Researcher: A phenylalanine on a helix, next to an aspartate, marks this site on a RelE family toxin from Bacteroidales. The binder is a nanobody, numbered sequentially along its chain.

The target is: MNYSITTSSYFDVAAKKLAKKYPSFKDDLVNFGKSLLENPKQGTELAPGIRKIRMAIKSKGKGKSGGARVITYNFITHEMDGEIVLLLIYDKEDASTAKVNVLKEIIKEEGYPIQ

The starting nanobody is: EVQLQASGGGLVQAGGSLRLSCAASGRTEYSYAMAWFRQAPGKEREFVTAISYSGRSTSYTDSVKGRFTISRDNAKNTVYLEMNSLKPEDTAVYYCATMLMPFSNPSAMGLTILYWGQGTQVTVSS

How do they meet?

Modeller: The structures and outcomes here are all computed, with no measured affinity behind them. The binder's CDR3 lies against that helix at Phe11 and Asp12, a strand carrying Ile5 and Thr7, and another helix bearing Leu29 to Leu37. Each round is compared with the best design so far, the reference.

Researcher: What does M101I/S107D do?

Modeller: Predicted affinity increases, so this becomes the reference. Binder Ile101 keeps methionine's packing against target Ile5, Leu29 and Leu86 but loses Thr7. Binder Asp107 only grazes target Lys16, which serine hydrogen-bonded. The contacts don't explain the gain, and neither swap is isolated.

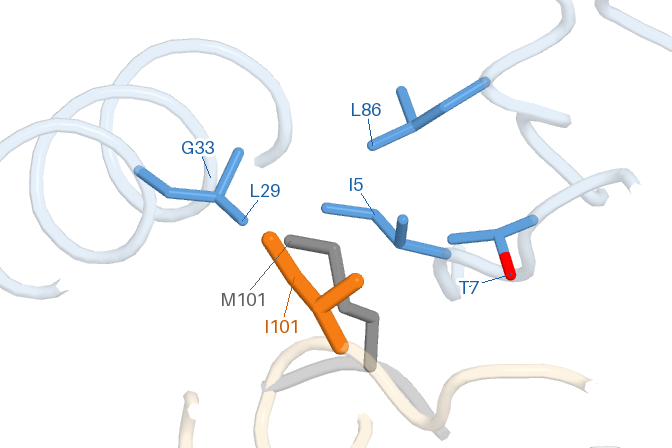
M101I near target Ile5, Thr7, Leu29 and Leu86, with the old side chain gray, the new one orange and target residues blue. Throughout, dashed lines are the polar contacts of just the one model drawn; a bond that most other predictions lack is treated as absent in the text.

Researcher: And S104T/D107E/T112N?

Modeller: It ranks lower, with no reliable placement on the target. In the reference, binder Ser104 hydrogen-bonds target Thr7 and Asp12, Asp107 brushes Lys16, and Thr112 rests on Leu29 and Val30. The more polar asparagine may suit those hydrophobic neighbours poorly, but any of the swaps could be responsible.

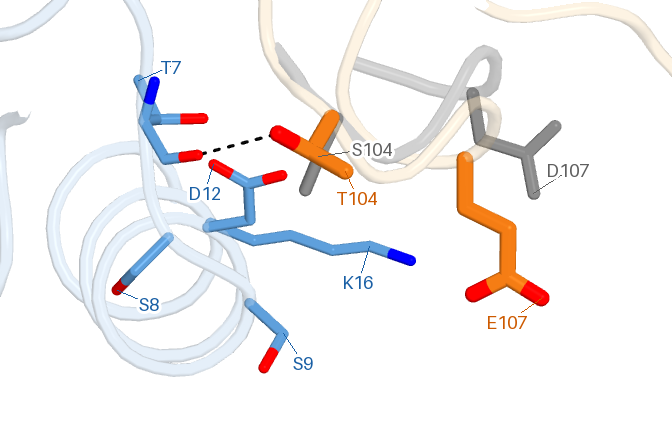
S104T/D107E with target Thr7, Asp12 and Lys16.

Researcher: What about G110S?

Modeller: It is predicted to bind worse. The binder's backbone hydrogen bond to target Lys26 survives, so the contacts offer no cause. Glycine may allow a loop shape that serine finds less comfortable here.

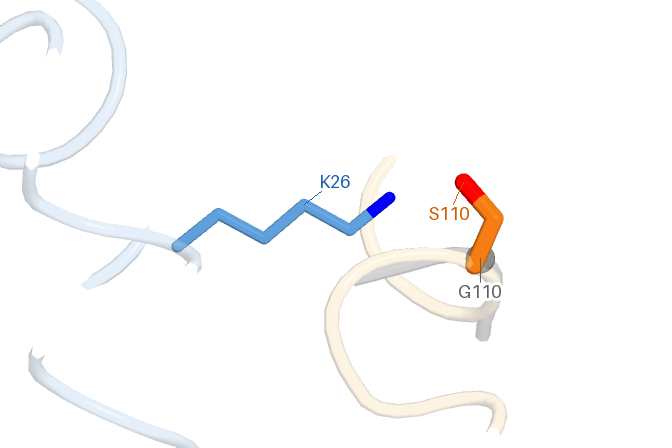
G110S beside target Lys26.

Researcher: How does S104R fare?

Modeller: Its rank is about the same, so the reference stays. Binder Arg104 keeps the backbone bonds to target Thr7 and Asp12 but loses serine's side-chain bond to Asp12. It packs against Thr7 and Ser8, forms a salt bridge with target Glu110 and hydrogen-bonds target Tyr112. Gains and losses may cancel.

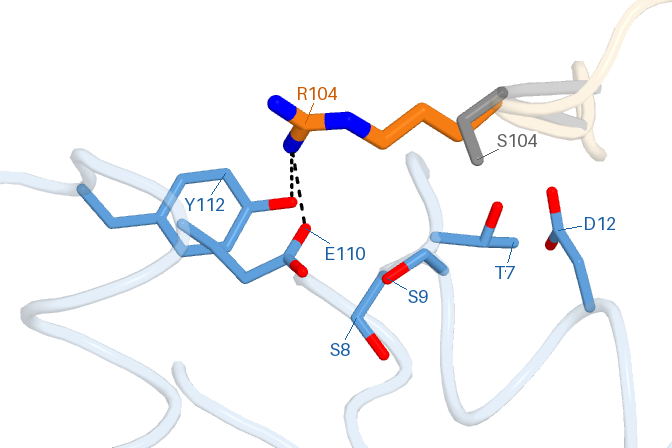
S104R with target Thr7, Ser8, Asp12, Glu110 and Tyr112.

Researcher: And A108V?

Modeller: The swap is predicted to be tolerated, without gain, and isn't kept. Binder Ala108 has no persistent contact, whereas the larger valine reaches target Asp12 and Lys16. There is evidently room for it on that helix.

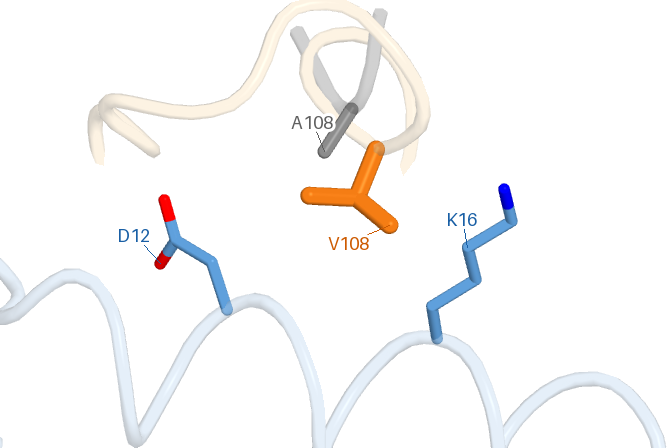
A108V beside target Asp12 and Lys16.

Researcher: What happens with S104P/G110P?

Modeller: Predicted affinity decreases, and the binding position becomes uncertain. Both original binder residues make backbone hydrogen bonds, Ser104 to target Thr7 and Asp12, and Gly110 to Lys26. Proline lacks an amide hydrogen and restricts the backbone, which could disrupt either spot.

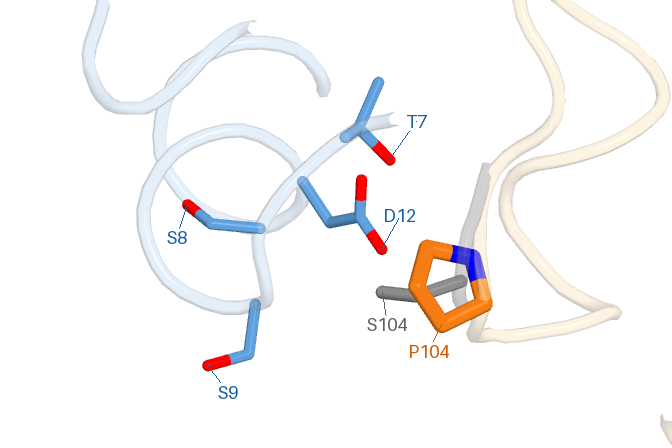
S104P near target Thr7, Ser8, Ser9 and Asp12.

Researcher: What about S31K, in CDR1?

Modeller: The ranking hardly moves, and serine stays. Binder Ser31 hydrogen-bonds the backbone of target Tyr3 and packs against Ser4, while lysine lies against Asn2 instead. New hydrogen bonds elsewhere, including binder Pro102 to target Thr7, may compensate.

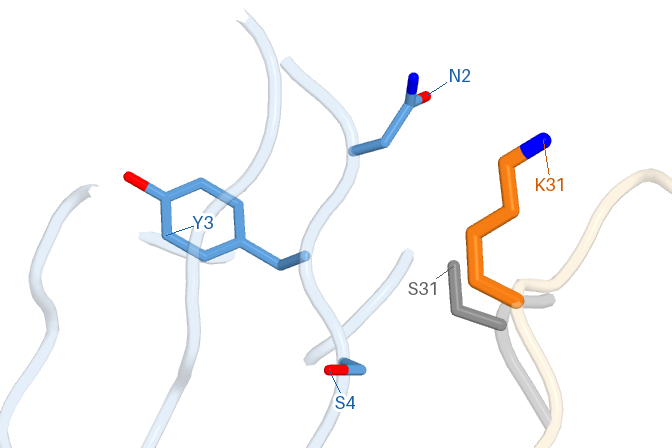
S31K with target Asn2, Tyr3 and Ser4.

Researcher: And S54H/F103H/L111E?

Modeller: That is predicted to be very damaging, and no dependable complex emerges. Binder Ser54 and Leu111 make only glancing contacts, but Phe103 nestles among target Thr7, Phe11, Asp12 and Leu29. Polar histidine probably fits that partly hydrophobic hollow less well, though the other swaps may contribute.

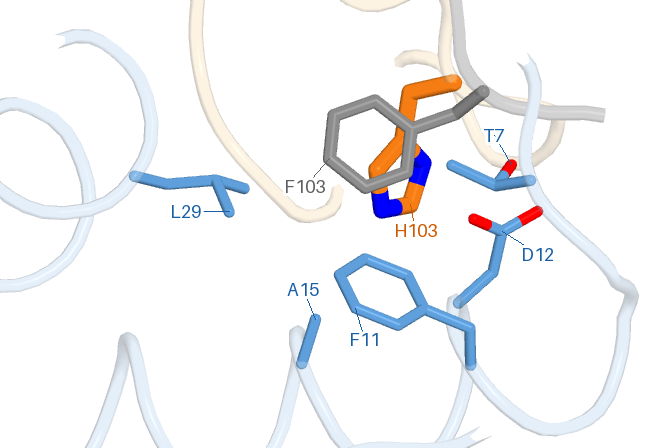
F103H among target Thr7, Phe11, Asp12 and Leu29.

Researcher: How about S54F/I101T?

Modeller: It ranks far lower, without a trustworthy pose. Threonine puts a hydroxyl where binder Ile101 meets target Ile5, Leu29 and Leu86, all hydrophobic. Phenylalanine adds bulk where binder Ser54 skims target Ser4 and Glu83. Either could hurt.

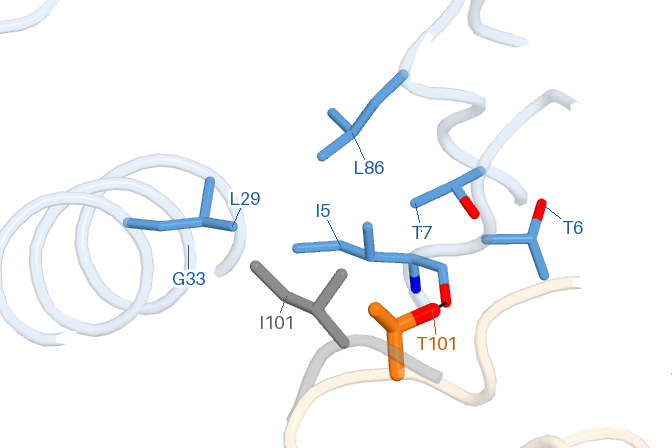
I101T near target Ile5, Leu29 and Leu86.

Researcher: And S54D/A108K?

Modeller: Predicted affinity decreases sharply, and the model cannot place the binder with confidence. Like charges may be to blame, since binder Asp54 would lie near target Glu83, and binder Lys108 near target Lys16. The swaps can't be separated.

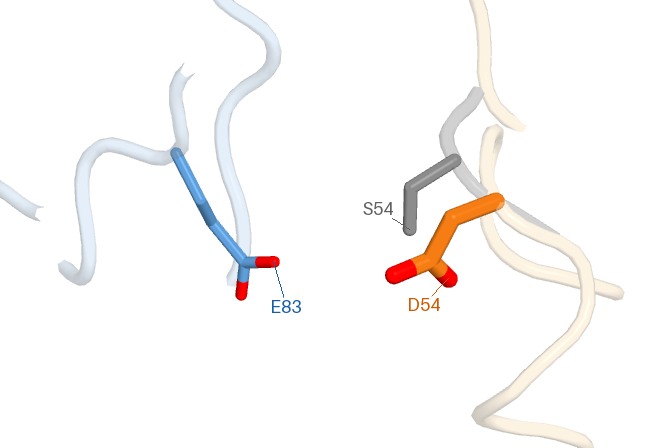
S54D beside target Glu83.

Researcher: What does F103H/S104T give?

Modeller: It is predicted to diminish binding. Binder His103 still touches target Thr7 and Asp12 and hydrogen-bonds the latter, but loses phenylalanine's contact with Phe11 and Leu29. Binder Thr104 keeps the backbone bonds, while its side chain bonds to target Thr7's backbone instead of Asp12. Lost hydrophobic packing is a plausible cause, though not an isolated one.

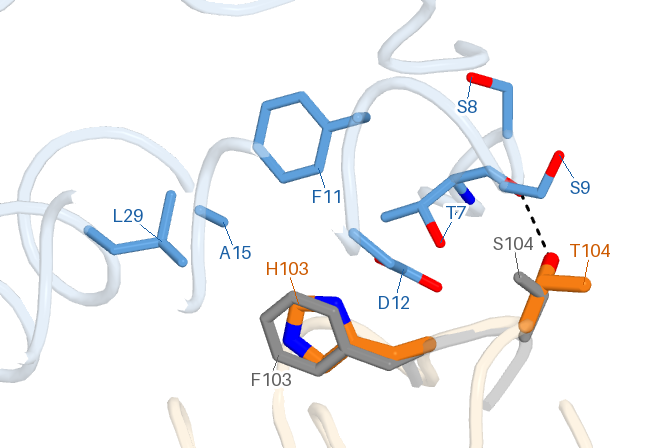
F103H/S104T with target Thr7, Phe11, Asp12 and Leu29.

Researcher: And Y30T/S104N?

Modeller: The pair is predicted to bind much worse, with no settled pose. Binder Tyr30 lies on target Lys34 and Leu37 and hydrogen-bonds Glu38, a span threonine is probably too short to cover. Asparagine might also disturb binder Ser104's bonds to target Thr7 and Asp12.

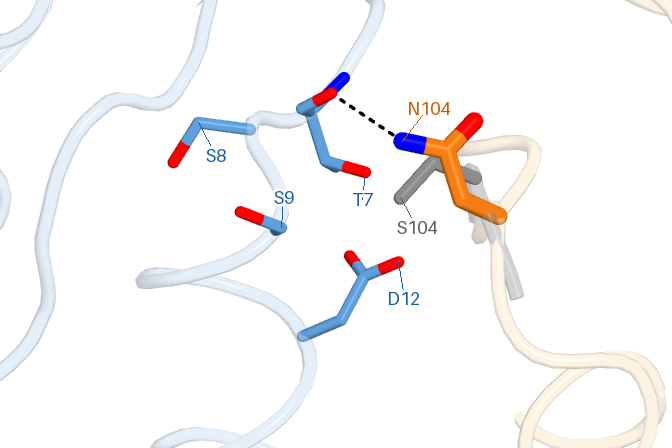
S104N near target Thr7, Ser8, Ser9 and Asp12.

Researcher: What about S104R/G110S/L114D?

Modeller: This is predicted to boost binding, and all three swaps enter the reference. Binder Arg104 again pairs with target Glu110, now also bonding to the backbones of that residue and Thr7. Binder Ser110 loses the backbone bond to target Lys26. Binder Asp114 grazes target Val30, as leucine did, and also Lys34, whose charge complements it. Separately, S104R is neutral and G110S ranks lower, so Asp114 or the combination probably accounts for the gain.

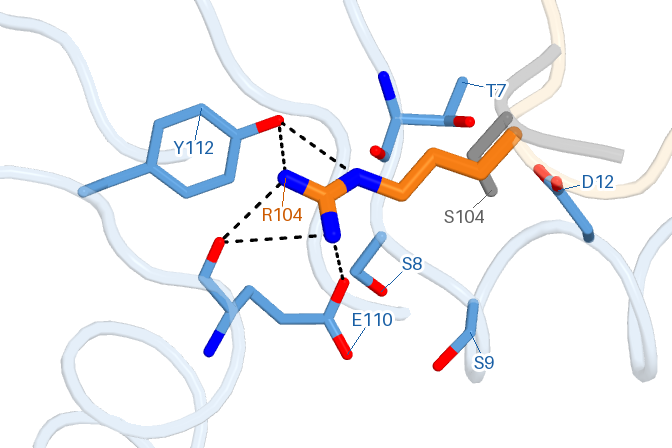
S104R with target Thr7, Ser8, Asp12, Glu110 and Tyr112.

Researcher: And P102Y?

Modeller: Predicted affinity increases greatly, giving a new reference. Binder Pro102 has a backbone hydrogen bond to target Thr7. Tyr102 pairs backbone to backbone with both Ile5 and Thr7, and packs against Thr6. Replacing proline supplies an amide hydrogen, which likely lets the loop join the target's strand as in a beta sheet. How much the ring itself adds is unclear.

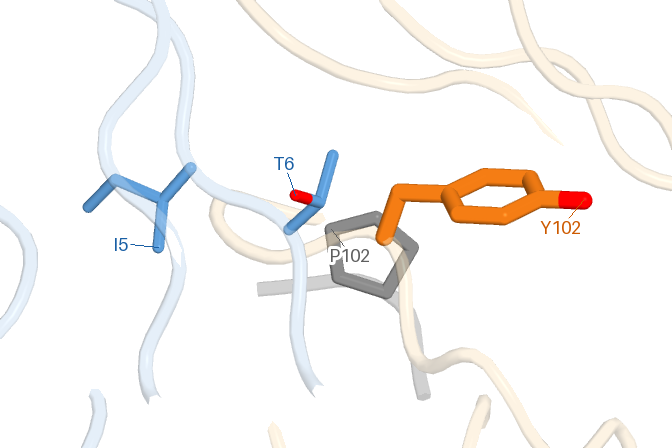
P102Y alongside target Ile5 and Thr6.

Researcher: How does L100M do?

Modeller: Predicted binding is essentially unchanged, so leucine stays. Binder Met100 retains its contacts with target Val30, Lys34 and Leu37, losing Gly33. Either hydrophobic side chain seems able to cover this helix face.

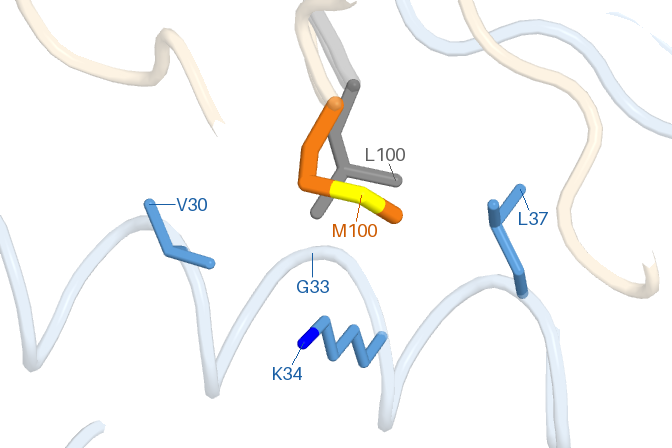
L100M against target Val30, Gly33, Lys34 and Leu37.

Researcher: And A108V/T112S?

Modeller: The pair is predicted to be advantageous and is carried forward. Binder Val108 touches target Asp12 and Lys16, as alanine does by now. Binder Ser112 gives up threonine's packing on target Leu29 and Val30, while binder Leu111 gains target Ala15 and Ala19. The smaller serine may let the loop settle differently, but A108V is neutral alone only on an earlier reference, so the credit is uncertain.

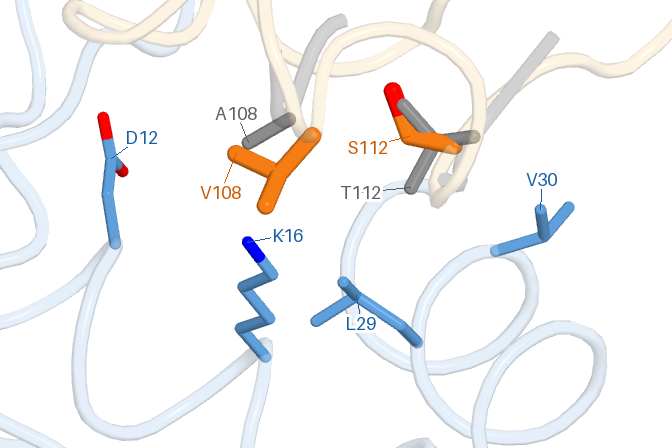
A108V/T112S with target Asp12, Lys16, Leu29 and Val30.

Researcher: What about Y53F, in CDR2?

Modeller: It ranks about level and isn't adopted. Binder Tyr53 only brushes target Asn2 and Ser4, and phenylalanine just Ser4, so the hydroxyl appears to matter little.

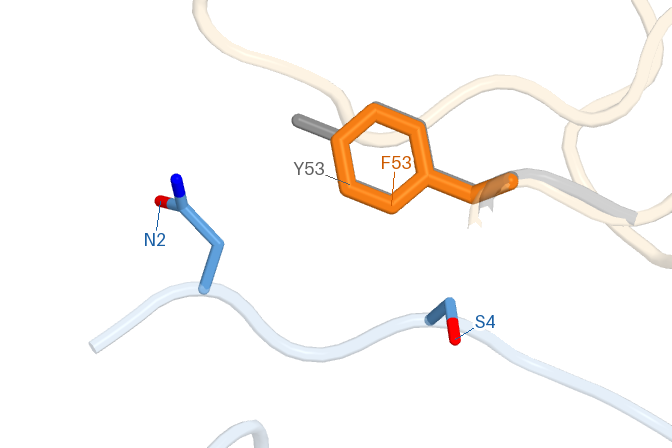
Y53F near target Asn2 and Ser4.

Researcher: And I101A/N105R/S110V?

Modeller: It is predicted to bind far worse. Binder Ala101 still reaches target Ile5 but loses Leu29 and Leu86. Binder Arg105 keeps asparagine's contacts with target Asp12 and adds Ser9, while Val110, like serine, skims Lys26. An underfilled hydrophobic pocket is the likeliest explanation, though it isn't isolated.

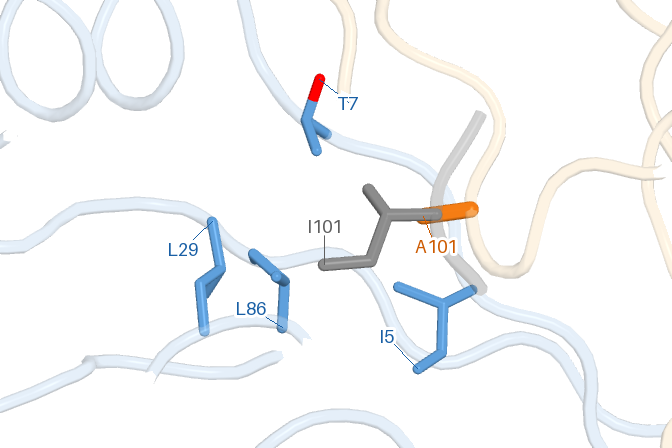
I101A with target Ile5, Thr7, Leu29 and Leu86.

Researcher: Which design comes out best?

Modeller: The one carrying M101I/P102Y/S104R/S107D/A108V/G110S/T112S/L114D, which ranks far higher than the start and has a confidently predicted interface.

Its sequence is: EVQLQASGGGLVQAGGSLRLSCAASGRTEYSYAMAWFRQAPGKEREFVTAISYSGRSTSYTDSVKGRFTISRDNAKNTVYLEMNSLKPEDTAVYYCATMLIYFRNPDVMSLSIDYWGQGTQVTVSS

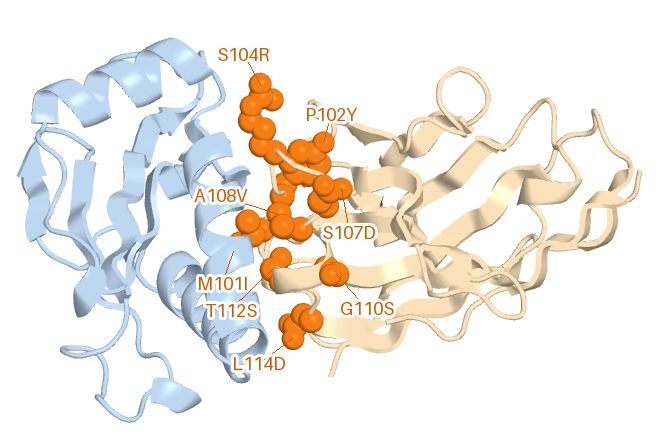
The final complex, with the target pale blue, the binder pale orange and side chains that differ from the start as orange spheres.

Researcher: So what does this target want from a binder?

Modeller: The predictions favor a CDR3 whose backbone pairs with target Ile5 and Thr7, with tyrosine rather than proline at binder position 102. On either side they favor large hydrophobic groups, Ile101 against target Ile5, Leu29 and Leu86, and Phe103 against Phe11 and Leu29. Binder positions 104 and 105 supply backbone bonds to target Asp12, while Tyr30 and leucine or methionine at 100 cover the helix around target Lys34. Binder Val108 and Leu111 lie along the other helix.

At the rim, the best design pairs binder Arg104 with target Glu110, Asp114 with Lys34 and Arg56 with Glu79, though an added salt bridge need not raise the rank. The predictions discourage small or polar residues at binder 101, histidine at 103, shortening Tyr30, prolines at 104 and 110, and like charges facing target Glu83 or Lys16, with the caution that these all come from combined swaps.